# Minibinder design against Prevotella RteC

The target is the RteC protein from Prevotella, or possibly one domain of it.

Target sequence: MDKKVNIVIKAAQFWTQEEEDRLIKRIVDNFYDLINRSEEEGLYWTGLKCDLIDLAHMVWESGALRDRCGRPMDFQTIVRHICRVLHVREPCNPSSVISSVRARKNVRVGPLRERYLQLISKANIQDPMRLEIRRGWK

Starting minibinder: QAREKLIKILKTLLAINTYAAKRLKENGDEEDAKESEKKAKKLKKQLKILEGGEEEDEEELEKNIENAIKFLLENHFGKPFEFEISKQ

Computed backbone of the complex, before any changes:
Amino acid sequence: MDKKVNIVIKAAQFWTQEEEDRLIKRIVDNFYDLINRSEEEGLYWTGLKCDLIDLAHMVWESGALRDRCGRPMDFQTIVRHICRVLHVREPCNPSSVISSVRARKNVRVGPLRERYLQLISKANIQDPMRLEIRRGWK
Amino acid sequence: QAREKLIKILKTLLAINTYAAKRLKENGDEEDAKESEKKAKKLKKQLKILEGGEEEDEEELEKNIENAIKFLLENHFGKPFEFEISKQ
Repeated sequence: MDKKVNIVIKAAQFWTQEEEDRLIKRIVDNFYDLINRSEEEGLYWTGLKCDLIDLAHMVWESGALRDRCGRPMDFQTIVRHICRVLHVREPCNPSSVISSVRARKNVRVGPLRERYLQLISKANIQDPMRLEIRRGWK
Repeated sequence: QAREKLIKILKTLLAINTYAAKRLKENGDEEDAKESEKKAKKLKKQLKILEGGEEEDEEELEKNIENAIKFLLENHFGKPFEFEISKQ
């Protein structure tokens, strides 16, 4: 009894650093695939604008997105492109959005990050962004 | 002690699967939403059983804890799905 309970509790409550890194990479890879789509695919962001910008900031920190010259894409460019794909009005100052989100949630680093990790690991949702995206079909 | 930890785990799983079902339905992904709703129903059932345990004797409580553990293990809750889910 206690042995089985401890195994289940450990698995349910904790990710190893390696597991977390893999889950975050999945989120970044999904974002990478999305940002390279055309705005004509009819994808619309139905979530909070600040969440989208916060997600873009996480992706920017990862360094995964590169421009045509192979240089890391800057934050404002990432925001511009993802907002275009998802039909979101680009904020004039994305850094100001991040400061505002961080000021309200600086002890809750990544409520979106934590939510997305849980969606992948505990709800079998391979791409959490799809929960915030409506397709222009049907 | 163990009951309280399992209740917390079940509540977290219920919340995230309920949220997933709601968002999938709102965005037109009905088939995936039904799957998340099915998971949420199963979790809610187990949670009701465990939350009523204070009114039960020790043998019934231990049985309910064991059933909840078996349920969690059989449904693979609490582990990354990366090697079990490759279809999407």

All structures and outcomes described here are computed predictions, and none comes from an experiment.

## The first helix and its neighbours

Round 1 makes two substitutions in the binder's first helix, T12N and L24E. T12 only grazes target K122, while L24 packs against target L131. The variant is a far poorer predicted binder than the starting design, and no reliable complex emerges. Placing a carboxylate against a leucine is the likelier problem, although the two changes are not separated.

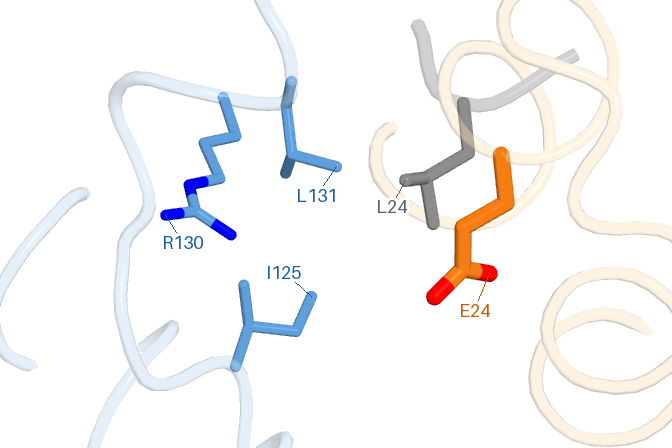
L24E is shown near target I125, R130 and L131, with the old side chain in gray, the new one in orange and target residues in blue. The close-ups each come from a single predicted structure, whose polar contacts are dashed; only those that persist from model to model count as bonds in the text.

Round 2 tries L24F with N27V. Binder L24 rests on target L131, and N27 hydrogen bonds to target T46 and the L131 backbone while packing against I133 and R134. The pair outperforms the start in silico and becomes the current lead. F24 reaches target I125, R130 and L131, and V27 lies against E132, I133 and R134. The pose also shifts, adding a backbone hydrogen bond between binder P80 and target A12. Broader nonpolar contact probably outweighs the lost hydrogen bonds of N27, but neither substitution can be credited alone.

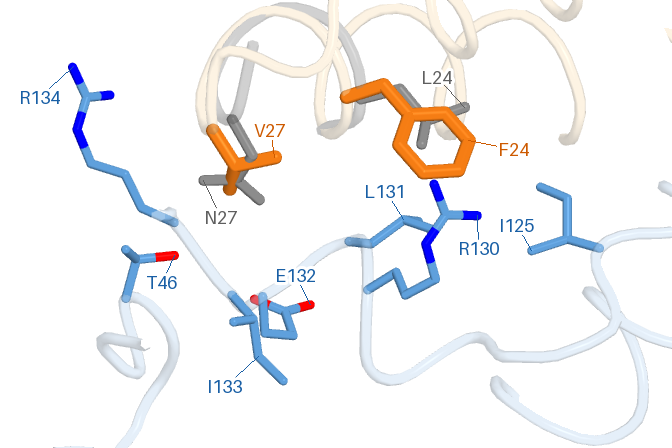
L24F and N27V are shown with target T46, I125 and R130 through R134.

## The loop and the C-terminal strand

Round 3 combines D32K, G78L and Q88I. D32, in the binder's second helix, forms a salt bridge with target R130, and G78, in the loop before the strand, brushes target S121. The terminal Q88 makes a backbone hydrogen bond with target K4 and packs against N6. The variant ranks far lower than the current lead, with no dependable binding pose. Lysine would face a like charge at target R130, and leucine may not fit a loop shaped around glycine, so more than one cause is plausible.

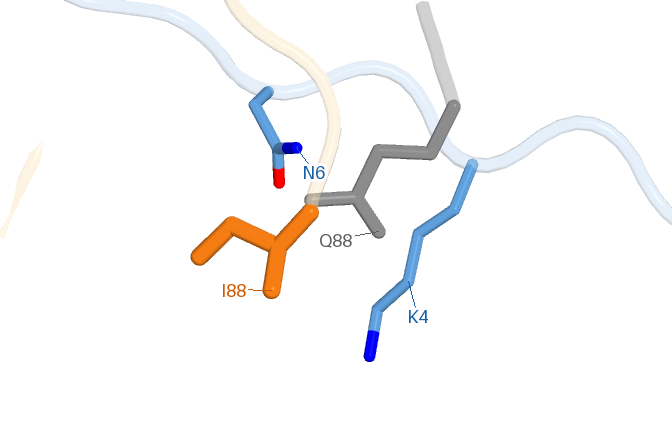
Q88I is shown beside target K4 and N6, with the variant overlaid on the earlier pose.

In round 4 the only substitution is H76T, at a binder loop position with no persistent target contact. Predicted affinity rises, and the variant becomes the current lead. T76 packs against target K122, while its neighbour F77 gains packing with target L23 and I120 and a backbone hydrogen bond with S121. The smaller, branched side chain seems to let the loop settle against the target, so much of the benefit may come through the residue next door.

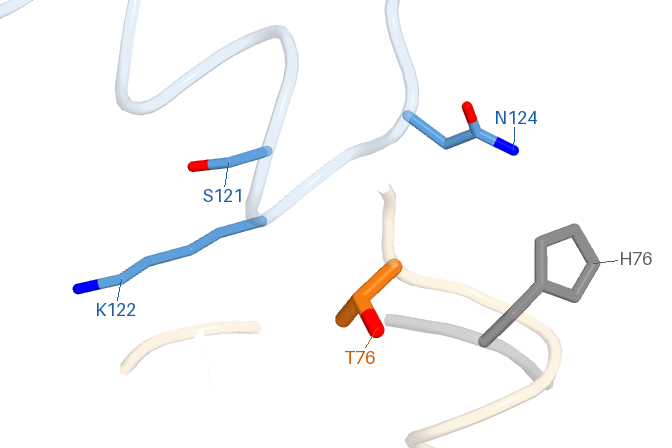
H76T is shown with target S121, K122 and N124.

Round 5 pairs P80I with S86T. Binder P80 sits in the loop against target S121 and K122, and S86, on the strand, hydrogen bonds to the backbone of target N6. This design comes out behind in the prediction. I80 keeps only the K122 contact, T86 makes just fleeting contact with target N6 and V8, and binder T76 and F77 lose packing gained in round 4. A loop loosened by removing proline, weaker strand pairing, or both could be responsible.

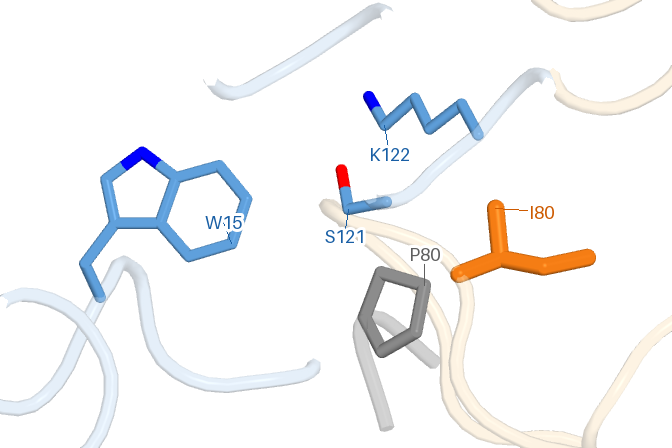
P80I is shown with target W15, S121 and K122.

Round 6 takes P80I with E82T instead. Binder P80 contacts target S121 and K122, and E82, on the strand, pairs its backbone with target K10 and packs against it. Again the variant ranks lower. I80 retains both contacts and T82 keeps the backbone pairing, adding a hydrogen bond to the K10 backbone. Yet binder T76 leaves target K122, and F77 leaves L23 and I120, just as in round 5. The shared loss suggests that proline helps position the residues before it.

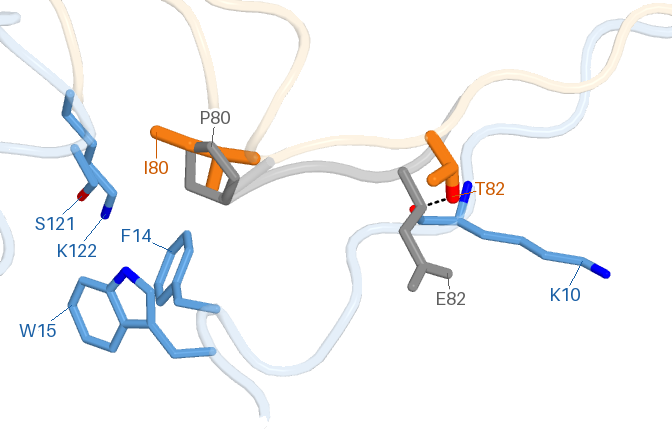
P80I and E82T are shown with target K10, F14, W15, S121 and K122.

Round 7 tests E84R alone. On the binder's strand, E84 makes a backbone hydrogen bond and a packing contact with target V8, plus a salt bridge with K10. Predicted affinity falls. R84 hardly engages either residue, and binder T76, P80 and F81 lose contacts at target S121 and K122. Turning an attraction to K10 into a repulsion probably unsettles both the strand and the adjoining loop.

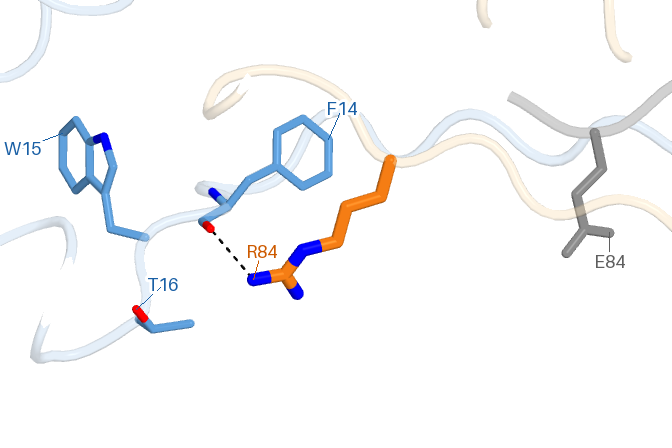
E84R is shown with target F14, W15 and T16, with the old binder overlaid on the new pose.

Round 8 removes a binder loop side chain with F77G. F77 packs against target L23, I120 and Q126 and shares a backbone hydrogen bond with S121. The variant underperforms the current lead in silico. G77 only skims target S121 and N124, and binder T76, P80 and F81 also lose contacts. The phenyl ring appears to anchor the loop, and glycine both removes that anchor and adds flexibility.

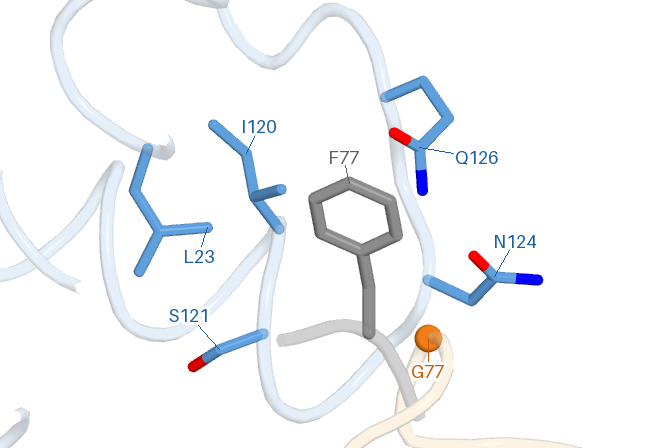
F77G is shown with target L23, I120, S121, N124 and Q126.

Round 9 puts a different ring in the same place with F77H, replacing the phenylalanine that lies against target L23, I120 and Q126. This too is a poorer predicted binder. H77 has only a marginal contact with target N124, and binder T76 and P80 lose their packing at S121 and K122. Taken with round 8, this suggests that the position needs a large hydrophobic group, and that a smaller, polar ring falls short.

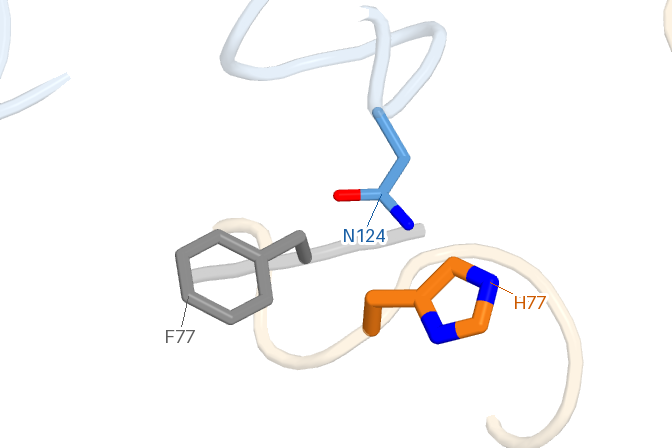
F77H is shown near target N124, with the old binder overlaid on the new pose.

## Across the helices, loop and strand

Round 10 combines K5E, P80I and S86T. Binder K5, in the first helix, grazes target I9, P80 packs against target S121 and K122, and S86 hydrogen bonds to the N6 backbone. The combination ranks lower. E5 is as peripheral as the lysine, I80 keeps both contacts, and T86 retains the backbone pairing but loses serine's additional hydrogen bond. Binder T76 and F77 shed the same packing as in rounds 5 and 6. That pattern implicates P80I, though it is never tested alone.

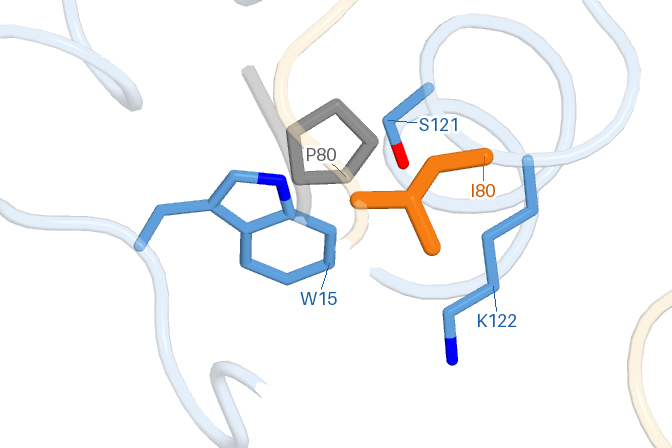
P80I is shown among target W15, S121 and K122.

Round 11 brings together T12D, E82T and Q88N. Binder T12 lies at the edge of contact with target K122, while E82 and Q88 pair their backbones with target K10 and K4, respectively, and pack against them. The variant comes out ahead in the prediction and is the new current lead.

D12 packs against target K122 and forms a salt bridge with it. T82 and N88 keep their backbone bonds, and N88 adds a hydrogen bond to target N6. Binder N17 and F77 gain hydrogen bonds to the K122 backbone, although T76 loses its packing on K122 and F77 its packing on L23. The new charge pair is an appealing explanation, but no variant isolates it. E82T has now appeared in both a gain and a loss, so its own effect is unclear.

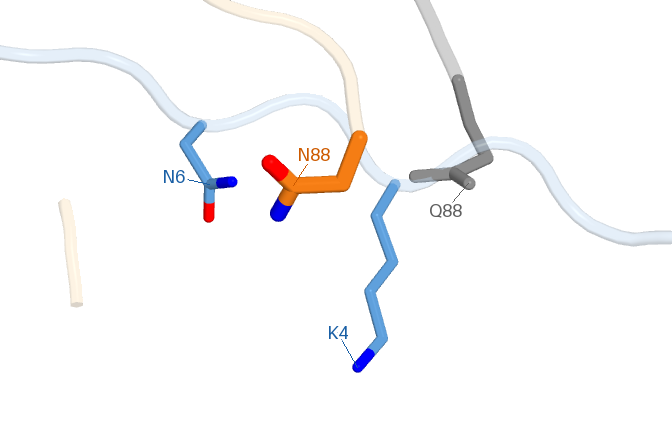
Q88N is shown with target K4 and N6, with the old binder overlaid on the new pose.

Round 12 makes L6I, F77G and S86T. Binder L6 packs against target I9, F77 now makes backbone hydrogen bonds with target K122, A123 and N124, and S86 bonds to the N6 backbone. Predicted affinity falls relative to the current lead. Neither I6 nor G77 holds a lasting contact, T86 only brushes target V5 and N6, and the salt bridge between binder D12 and target K122 disappears. All three sites weaken together. Glycine can make backbone bonds, so their loss suggests that the phenylalanine side chain helps hold the loop in place.

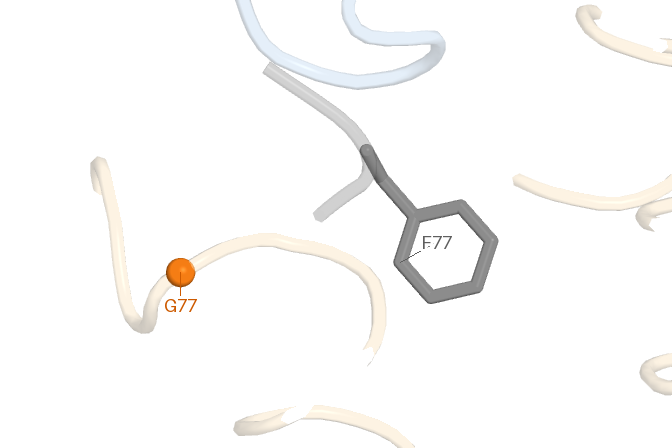
F77G is shown with the old binder overlaid on the new pose and no target residue near enough to draw.

Round 13 tries D32N, K79R and E84R. Binder D32 forms a salt bridge with target R130, and E84 forms one with K10 while pairing with the V8 backbone. K79, in the binder's loop, has a salt bridge with target E19, hydrogen bonds to the F14 and S121 backbones, and packing on A12 and S121. The variant underperforms in silico. R79 keeps the salt bridge and hydrogen bonds and also reaches target A11 and W15, whereas N32 and R84 are left with only glancing contacts. Losing two salt bridges is the likelier cause, consistent with E84R alone in round 7.

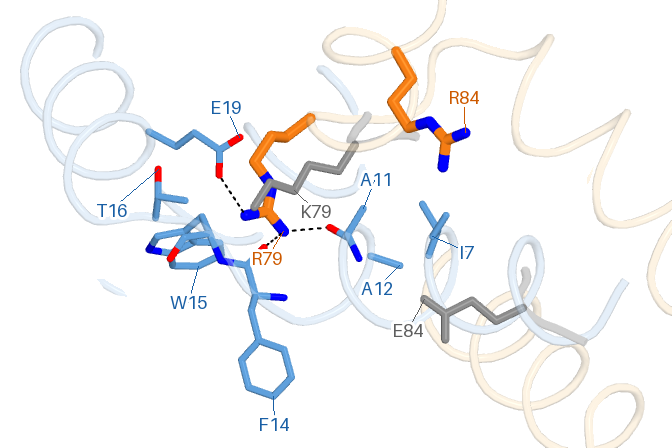
K79R and E84R are shown with target I7, A11, A12, F14, W15, T16 and E19.

Round 14 combines L13V, F77G and K79D. Binder L13 packs against target K122, F77 bonds to the backbone from K122 to N124, and K79 contacts target A12, F14, E19 and S121. The result is a poorer predicted binder. V13 still touches K122, but G77 merely grazes N124. D79 finds a salt bridge with target R22, at the price of lysine's contacts and a like charge close to E19. That trade looks unfavorable, though F77G could account for the decline by itself.

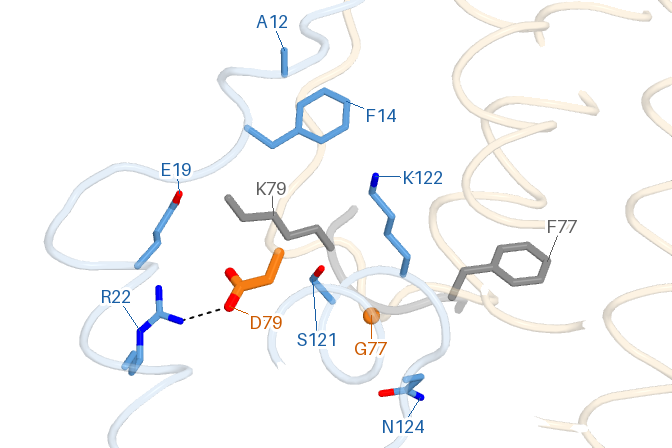
K79D and F77G are shown with target A12, F14, E19, R22, S121, K122 and N124.

## The helical face near target I125 and L131

Round 15 introduces I9V, A20D and K39E. Binder I9 packs against the target's own I9, and A20 lightly touches target L119, I125 and L131. K39, in the binder's second helix, hydrogen bonds to the backbone of target A123. The variant ranks far lower and yields no trustworthy pose. Aspartate at position 20 would sit among three hydrophobic side chains, and glutamate at 39 could not donate lysine's hydrogen bond. Either may matter, and the share of I9V is unknown.

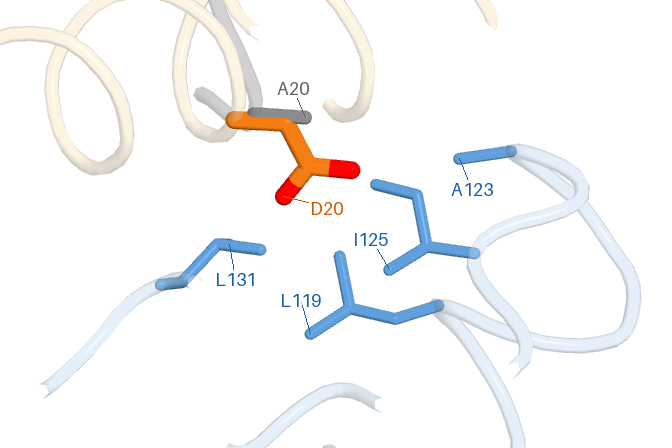
A20D is shown near target L119, A123, I125 and L131, with the variant overlaid on the earlier pose.

Round 16 makes the single substitution F24D, where the binder's phenylalanine packs against target I125, R130 and L131. Predicted affinity falls sharply, and no convincing complex is modelled. Although target R130 is nearby, aspartate probably cannot make up for the lost packing and the cost of burying a charge beside I125 and L131. This supports the suspicion about L24E in round 1.

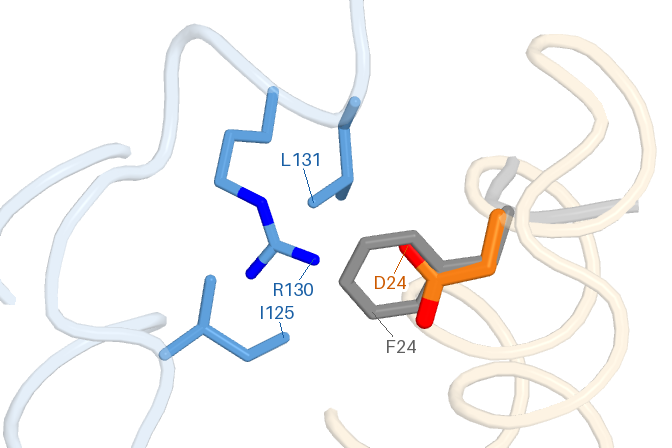
F24D is shown near target I125, R130 and L131, with the variant overlaid on the earlier pose.

## What the target favors

The best design overall is the lead from round 11, which carries T12D, L24F, N27V, H76T, E82T and Q88N. It is a far better predicted binder than the start, and its interface is modelled with confidence.

Final sequence: QAREKLIKILKDLLAINTYAAKRFKEVGDEEDAKESEKKAKKLKKQLKILEGGEEEDEEELEKNIENAIKFLLENTFGKPFTFEISKN

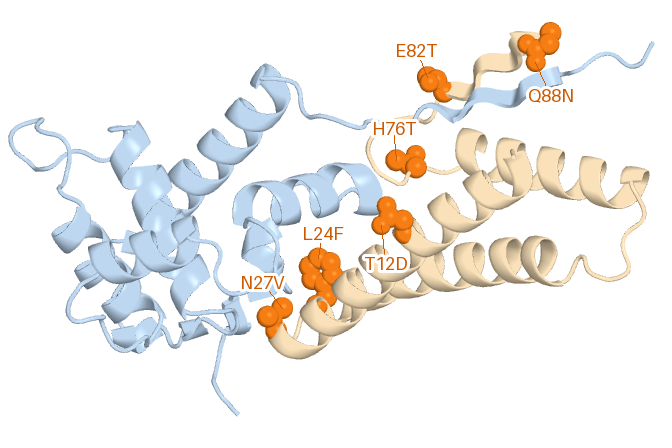
The whole final complex is shown with the target in pale blue, the binder in pale orange and the side chains that differ from the start as orange spheres.

On the binder's first helix, the predictions favor nonpolar residues against the target patch at L119, I125, L131 and I133: isoleucine at 16, a small alanine at 20, phenylalanine at 24 and valine at 27. Acidic residues are best avoided at 24, and probably at 20.

Around that patch, the favored design matches the target's charges. Binder D12 pairs with target K122, R23 with E132, and D29 and D32 with R130, while binder N17 and K39 hydrogen bond to the target backbone at K122 and A123. Both variants that remove the acid at 32 rank lower, though each carries other changes.

In the binder's loop, the predictions favor threonine over histidine at 76, phenylalanine over glycine or histidine at 77, a positive side chain at 79 facing target E19, and probably proline at 80. The binder's C-terminal strand and tail pair through positions 82, 84, 86 and 88 with the backbone of target K10, V8, N6 and K4. Here the predictions favor keeping that pairing intact, with glutamate rather than arginine at 84 and, more tentatively, serine at 86.